# Tuning a minibinder against a bacterial toxin

The surface this binder covers is made largely of loops, with exposed methionine and isoleucine side chains set among polar groups and flanked by strands. It belongs to a toxin from the Terrabacteria group, and the sequence shown may be one domain of that protein. The binder, a 93-residue miniprotein, meets it mainly with its first helix and two loops.

Target sequence: MSKSISGHFSGTNGYRSQLIQELKDNNIKFSEKDIQFITKDKTGQIVWLETGNSIAGLKHILDGNGMTKGHANDFQRAFGISRSEVPTYIEKIISNGSIVNNQLKPIGKRMGYERTYYYNGDYFVVTGIGTNGYIVSAYPKRIRK

Starting binder: MTKEEKFIERMRKYAEELAEAYVELKNKGEEFDLEDLLEEKGERVGRINLGEDDQFDDDEELEPLSPEEEEKAEKRKKLFQKFFLDAIEKLEQ

Modelled complex:
Amino acid sequence: MSKSISGHFSGTNGYRSQLIQELKDNNIKFSEKDIQFITKDKTGQIVWLETGNSIAGLKHILDGNGMTKGHANDFQRAFGISRSEVPTYIEKIISNGSIVNNQLKPIGKRMGYERTYYYNGDYFVVTGIGTNGYIVSAYPKRIRK
Amino acid sequence: MTKEEKFIERMRKYAEELAEAYVELKNKGEEFDLEDLLEEKGERVGRINLGEDDQFDDDEELEPLSPEEEEKAEKRKKLFQKFFLDAIEKLEQ
Repeated sequence: MSKSISGHFSGTNGYRSQLIQELKDNNIKFSEKDIQFITKDKTGQIVWLETGNSIAGLKHILDGNGMTKGHANDFQRAFGISRSEVPTYIEKIISNGSIVNNQLKPIGKRMGYERTYYYNGDYFVVTGIGTNGYIVSAYPKRIRK
Repeated sequence: MTKEEKFIERMRKYAEELAEAYVELKNKGEEFDLEDLLEEKGERVGRINLGEDDQFDDDEELEPLSPEEEEKAEKRKKLFQKFFLDAIEKLEQ
């Protein structure tokens, strides 16, 4: 059962609701209305992406501002996907990808993971994920030969 | 406006956006260390060349600077950090 519901392809309301309830049961703070996706990766950790802001989340991943570049163009270049497809694509990679590196490290006052996924093609996707499962950032990184 | 004045205004706006984002995340229980943000974002801002199109990749690893580059970047970094702290103070009153 769990393998048939895995990843991005876990788009059923039942599975999403189950994972959200698990966050609630563990007293994890989150903004349900802002959740772009919630899934499990191959570590078994529940991870989720919110709309976020300039420090963390989908806006941080996609958008530049007056000072920063976003990664929307990087995802288009790496995977041929549009800006609007990025959240769905990240969900697919996290849910189904191999974890090629998973390093626990300080993220400010907290510990978090730099977790790198491989799904296909010539790019890894490198993520920053809090120990609670909040996805801070994600970007493609070309695989060196 | 001169290029420098435009850059300072961009820097102030960015500092204000980061301050709002920091407070928002803190209120949600996502604690980002303020001193780590000040240092990291300050270093990135300090490296930007003057110009309307100059931006940095917030996730890219930083390369070492020459001593001359470091001195120039340090002035911008300190000004950014002042804007960031001022903005947080206003938000948290």

All structures and outcomes described here are computed predictions, and none comes from an experiment. Each mutant is built on and compared with the current lead, the best design up to that point, beginning with the starting binder. Substitutions are always in the binder.

## 1. F56→K and D57→E

Binder F56 packs against target M67 and T68 and forms backbone hydrogen bonds with M67 and K69. Its neighbor D57 lies near the target's like-charged D74.

The pair is predicted to impair binding severely, and no reliable pose emerges. Lysine gives up the aromatic packing while glutamate keeps the negative charge, but their effects cannot be separated.

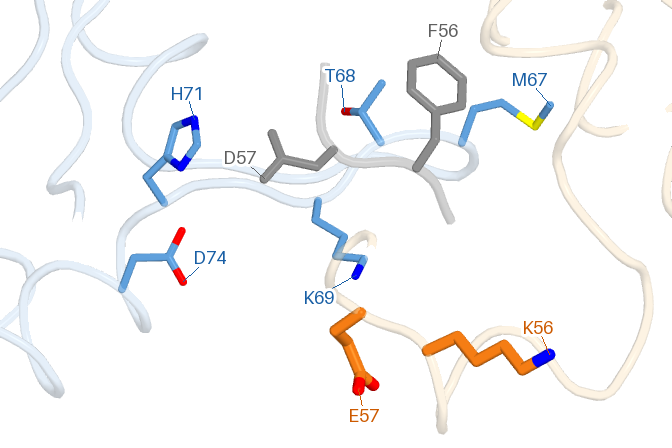
F56→K and D57→E, overlaid on the earlier pose near target M67, T68, K69 and D74, with old side chains gray, new ones orange and target residues blue. Here and below, any dashes link polar atoms that lie close in one sampled model; the text follows the consensus of the predictions, so the two can differ.

## 2. D33→Q and D57→E

Binder D33 rests against target K109, and D57 sits close to target D74.

Predicted affinity is far lower, again without a credible pose. Removing an acid beside a lysine may be costly. D57→E is shared with the previous mutant and is also a suspect, though neither substitution is tested alone.

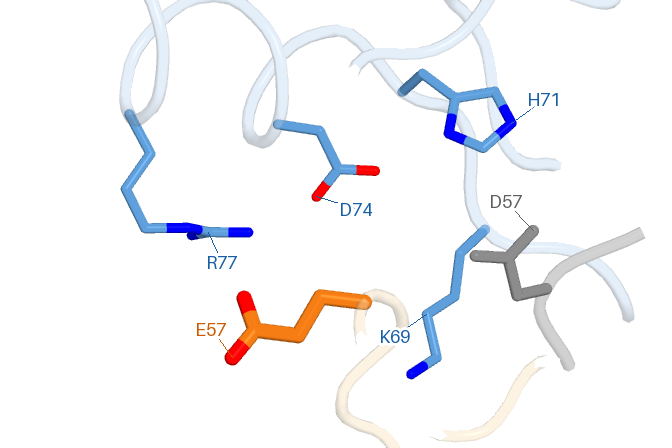
D57→E, overlaid on the earlier pose near target K69, H71, D74 and R77.

## 3. A21→W

In the binder's first helix, A21 nestles against target N53 and I55, and its backbone hydrogen-bonds to N53.

Tryptophan is predicted to impair binding greatly, leaving the complex with no dependable arrangement. The helix probably approaches the target too closely here to admit an indole ring.

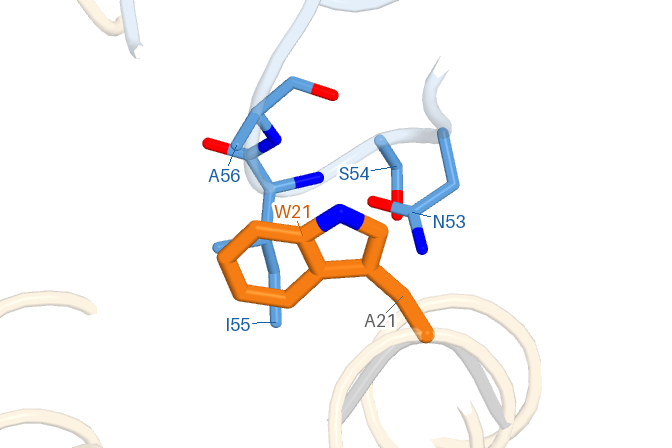
A21→W, overlaid on the earlier pose beside target N53, S54, I55 and A56.

## 4. E24→S

About one helical turn along, binder E24 also hydrogen-bonds to target N53.

With serine, predicted affinity is much lower. The new side chain only grazes N53, and added contact between binder F32 and target I107 does not compensate. Serine can form hydrogen bonds, but it appears too short to make this one.

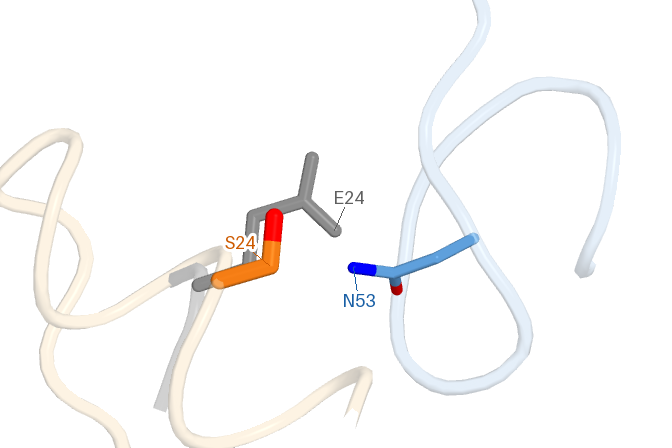
E24→S beside target N53.

## 5. Q55→H

Binder Q55, in a loop, hydrogen-bonds to the backbone of target N65 and T68 and packs against M67 and T68.

This substitution is predicted to impair binding. Histidine keeps the packing and the bond to N65, but bonds to target G66 in place of T68. Binder D59 also loses its hydrogen bond to target H60. A rigid ring may shift a loop that flexible glutamine holds in register.

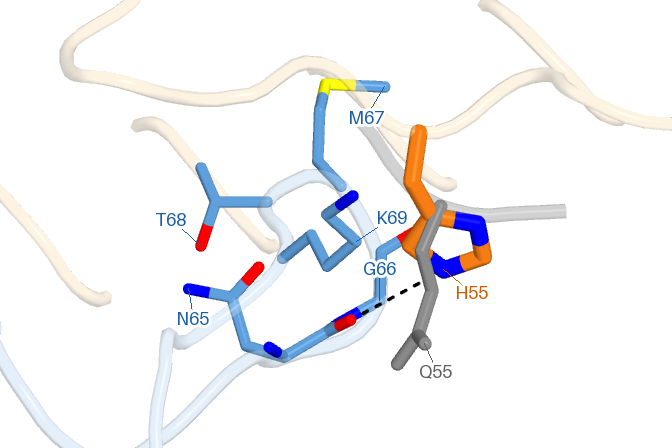
Q55→H against the target loop from N65 to K69.

## 6. Y14→F and F32→H

Binder Y14 lies on target N65, M67 and T68, while F32 covers target I55, A56 and V136.

The mutant's predicted affinity is far lower, and its placement is uncertain. One substitution removes a hydroxyl, and the other puts a polar ring on a nonpolar patch. Either or both could be responsible.

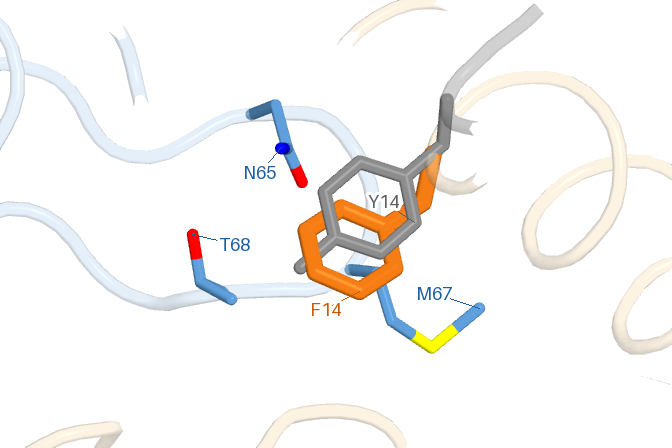
Y14→F near target N65, M67 and T68.

## 7. Q55→W

Binder Q55, which bonds to the backbone of target N65 and T68, now becomes tryptophan.

The substitution is predicted to impair binding sharply. Tryptophan packs against target M67, T68 and K69 but makes neither hydrogen bond. Binder R10 lets go of target G66 and M67, and F32 leaves target V136. As with histidine, a ring seems a poor match for this position, and the larger one disturbs more.

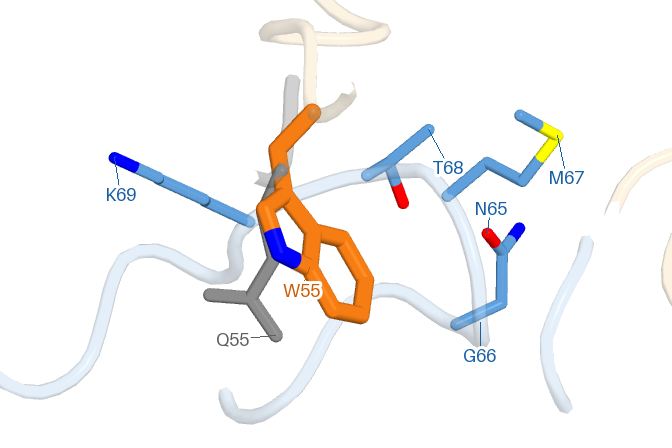
Q55→W against the target loop from N65 to K69.

## 8. F56→E

Binder F56 combines packing on target M67 and T68 with backbone bonds to M67 and K69.

Predicted affinity is lower with glutamate, which only brushes T68 and K69. Binder Y14 and Q55 lose some of their hold on the same target loop, although binder E60 now meets target Y139. The phenyl ring probably seats the binder loop so that its backbone and neighbors can engage.

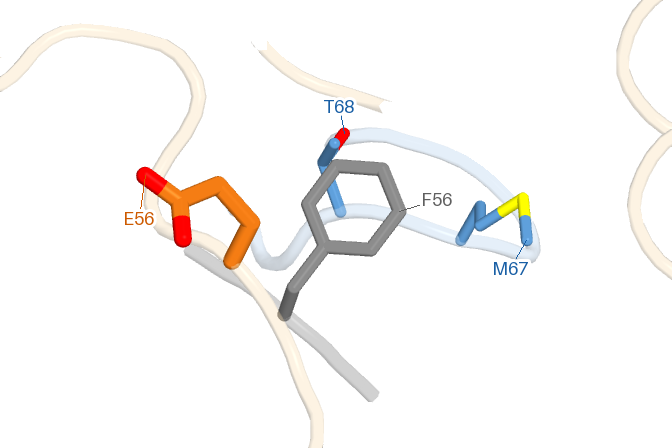
F56→E beside target M67 and T68.

## 9. I48→F

Binder I48 is a loop residue that touches target M67.

Phenylalanine is predicted to improve binding, and this mutant becomes the current lead. The ring itself makes no persistent target contact. Elsewhere, binder D36 gains a hydrogen bond to the backbone of target K109, while L18 loses contact with target I55. These shifts do not clearly explain the gain.

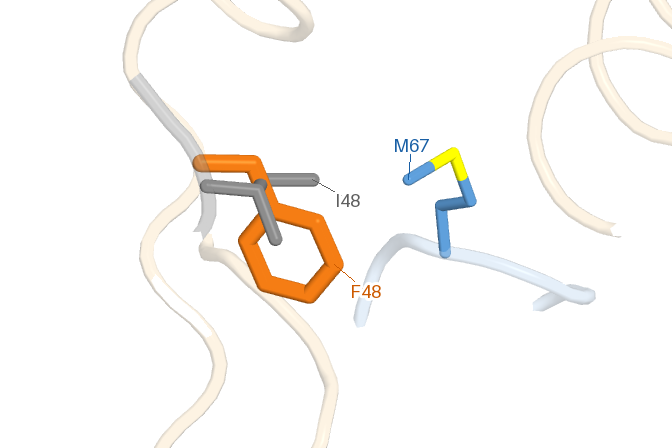
I48→F near target M67, with the old binder overlaid on the new pose.

## 10. F56→E and F84→I

Binder F56 sits on target M67 and T68. F84, in the third helix, has no lasting contact with the target.

Together, the substitutions are predicted to impair binding heavily, and no trustworthy pose results. F56→E was already unfavorable alone. F84→I might add to the damage by loosening the binder's own fold, but it is not tested separately.

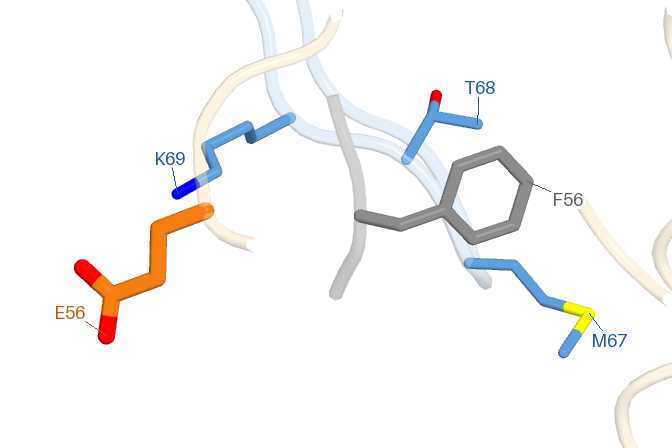
F56→E, overlaid on the earlier pose near target M67, T68 and K69.

## 11. E30→Q

In the current lead, binder E30 hydrogen-bonds to the side chain and backbone of target S31, close to the like-charged target E50.

Predicted affinity is higher, so Q30 joins F48 in the current lead. Glutamine bonds to target N132 and the K29 backbone and packs against Y134. Binder L18 and V45 regain contact with target I55 and M67, respectively, though the D36 bond to target K109 is among the contacts lost. The neutral amide likely relieves repulsion from E50, and it can donate hydrogen bonds as well as accept them.

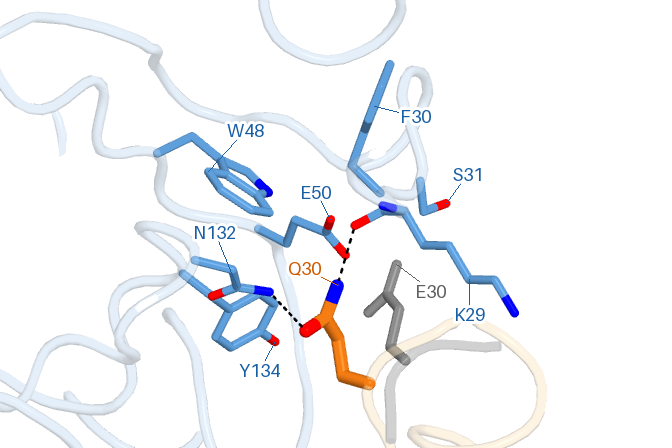
E30→Q among target K29, S31, E50, N132 and Y134.

## 12. F32→Y

Binder F32 now packs against target I55, A56, R110 and V136.

Adding a hydroxyl is predicted to impair binding. Of those partners, tyrosine retains only I55. The patch may lack room for the extra group, or a polar partner to repay its burial.

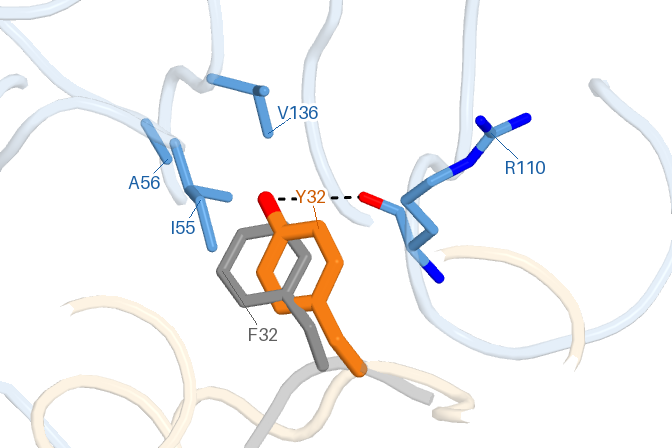
F32→Y near target I55, A56, R110 and V136.

## 13. D59→S

Binder D59 hydrogen-bonds to target H60, H71 and S137 and packs against H71 and Y139.

The serine mutant has lower predicted affinity. Only the Y139 contact survives, and binder D58 also slips off target H60. A short hydroxyl apparently cannot replace a carboxylate that bridges histidine and serine side chains.

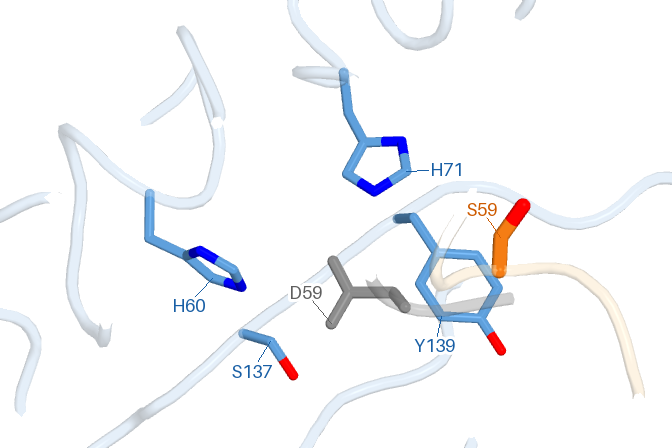
D59→S near target H60, H71, S137 and Y139.

## 14. F56→E

This substitution returns, now alongside Q30 and F48. Binder F56 still packs on target M67 and T68 and pairs with the backbone of M67 and K69.

Once more, glutamate is predicted to impair binding. It holds on to K69 alone, while binder Y14 and Q55 both lose interactions with target T68. A possible attraction to the lysine seems a poor trade for the ring's packing.

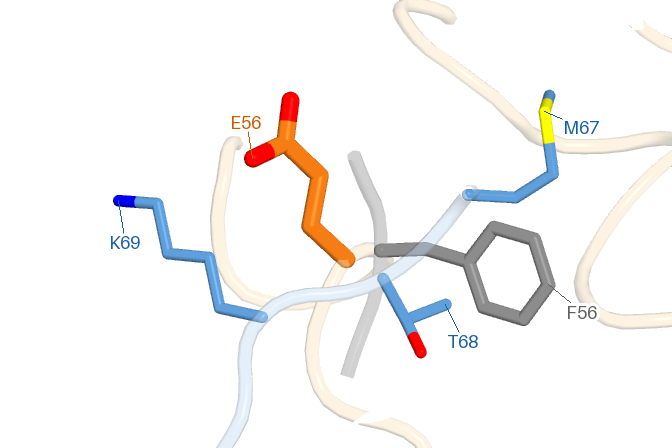
F56→E beside target M67, T68 and K69.

## 15. E35→D

Binder E35, in the second helix, has no consistent partner on the target.

Predicted affinity is essentially unchanged, and the current lead stays. Aspartate makes no regular contact either, as might be expected when a side chain outside the interface is shortened but keeps its charge.

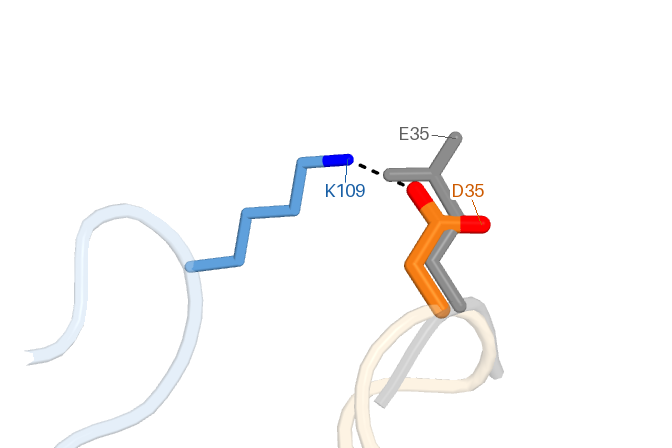
E35→D, shown with target K109.

## 16. Q30→R and D59→Y

Binder Q30 bonds to target K29 and N132, and D59 to target H60, H71 and S137.

Predicted affinity is much lower, with no convincing pose. Arginine brings positive charge near target K29 and R110, while tyrosine replaces a well-connected carboxylate with a bulky ring. Both are plausible causes, and neither is isolated.

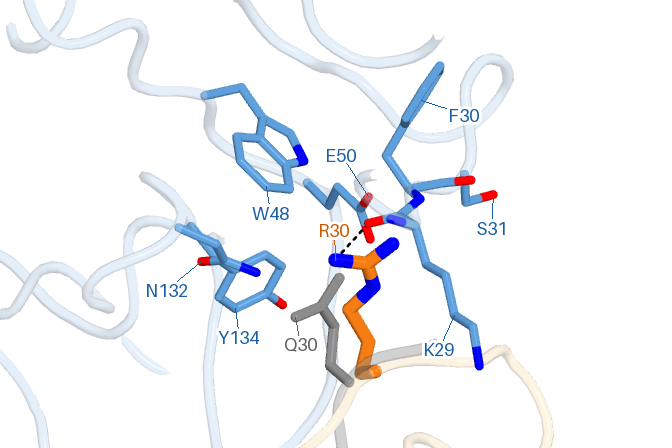
Q30→R near target K29, S31, E50, N132 and Y134.

## 17. E40→D and F48→M

Binder E40, in the second helix, makes no sustained target contact. F48, in the current lead, packs against target M67.

The pair is predicted to improve binding, and both substitutions are kept. D40 lightly touches target G108, M48 stays on M67, and binder Q55 recovers its bond to the backbone of target N65. Flexible methionine may fit more easily than a ring, but the gain cannot be assigned to either substitution.

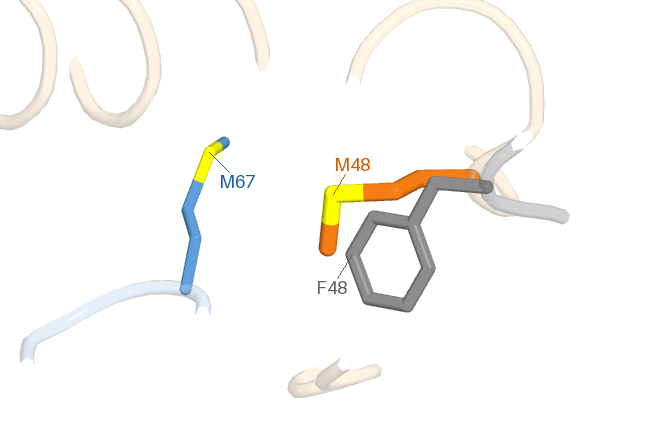
F48→M beside target M67.

## What this target wants from a binder

Mutant 17 is the best design overall. It differs from the start by E30→Q, E40→D and I48→M, and its predicted affinity is far higher, with a confidently modelled interface.

Final binder: MTKEEKFIERMRKYAEELAEAYVELKNKGQEFDLEDLLEDKGERVGRMNLGEDDQFDDDEELEPLSPEEEEKAEKRKKLFQKFFLDAIEKLEQ

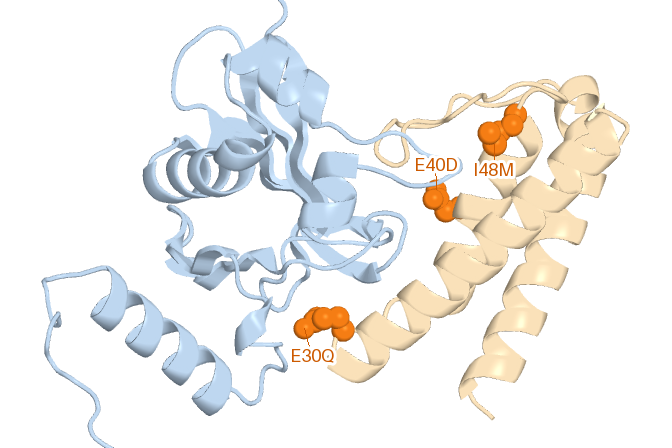
The final complex, with the target pale blue, the binder pale orange and side chains that differ from the start as orange spheres.

The predictions favor a largely nonpolar enclosure for target M67, supplied by binder F7, Y14, V45, M48 and F56, with R10 alongside. Position 48 accepts several hydrophobic shapes, while position 56 does better with phenylalanine than with glutamate. Around target I55, binder L18, L25 and F32 provide further packing, with phenylalanine preferred to tyrosine at 32 and a small residue favored at 21.

At the polar sites, the predictions favor reach and matched hydrogen bonding: binder E24 for target N53, Q55 for the backbone of target N65 and T68, and D59 for target H60, H71 and S137. Near target E50, a neutral amide at binder position 30 is preferred to an acid.

They weigh against bulk at binder position 21, rings at 55, charge at 56, and cutting 24 or 59 back to serine.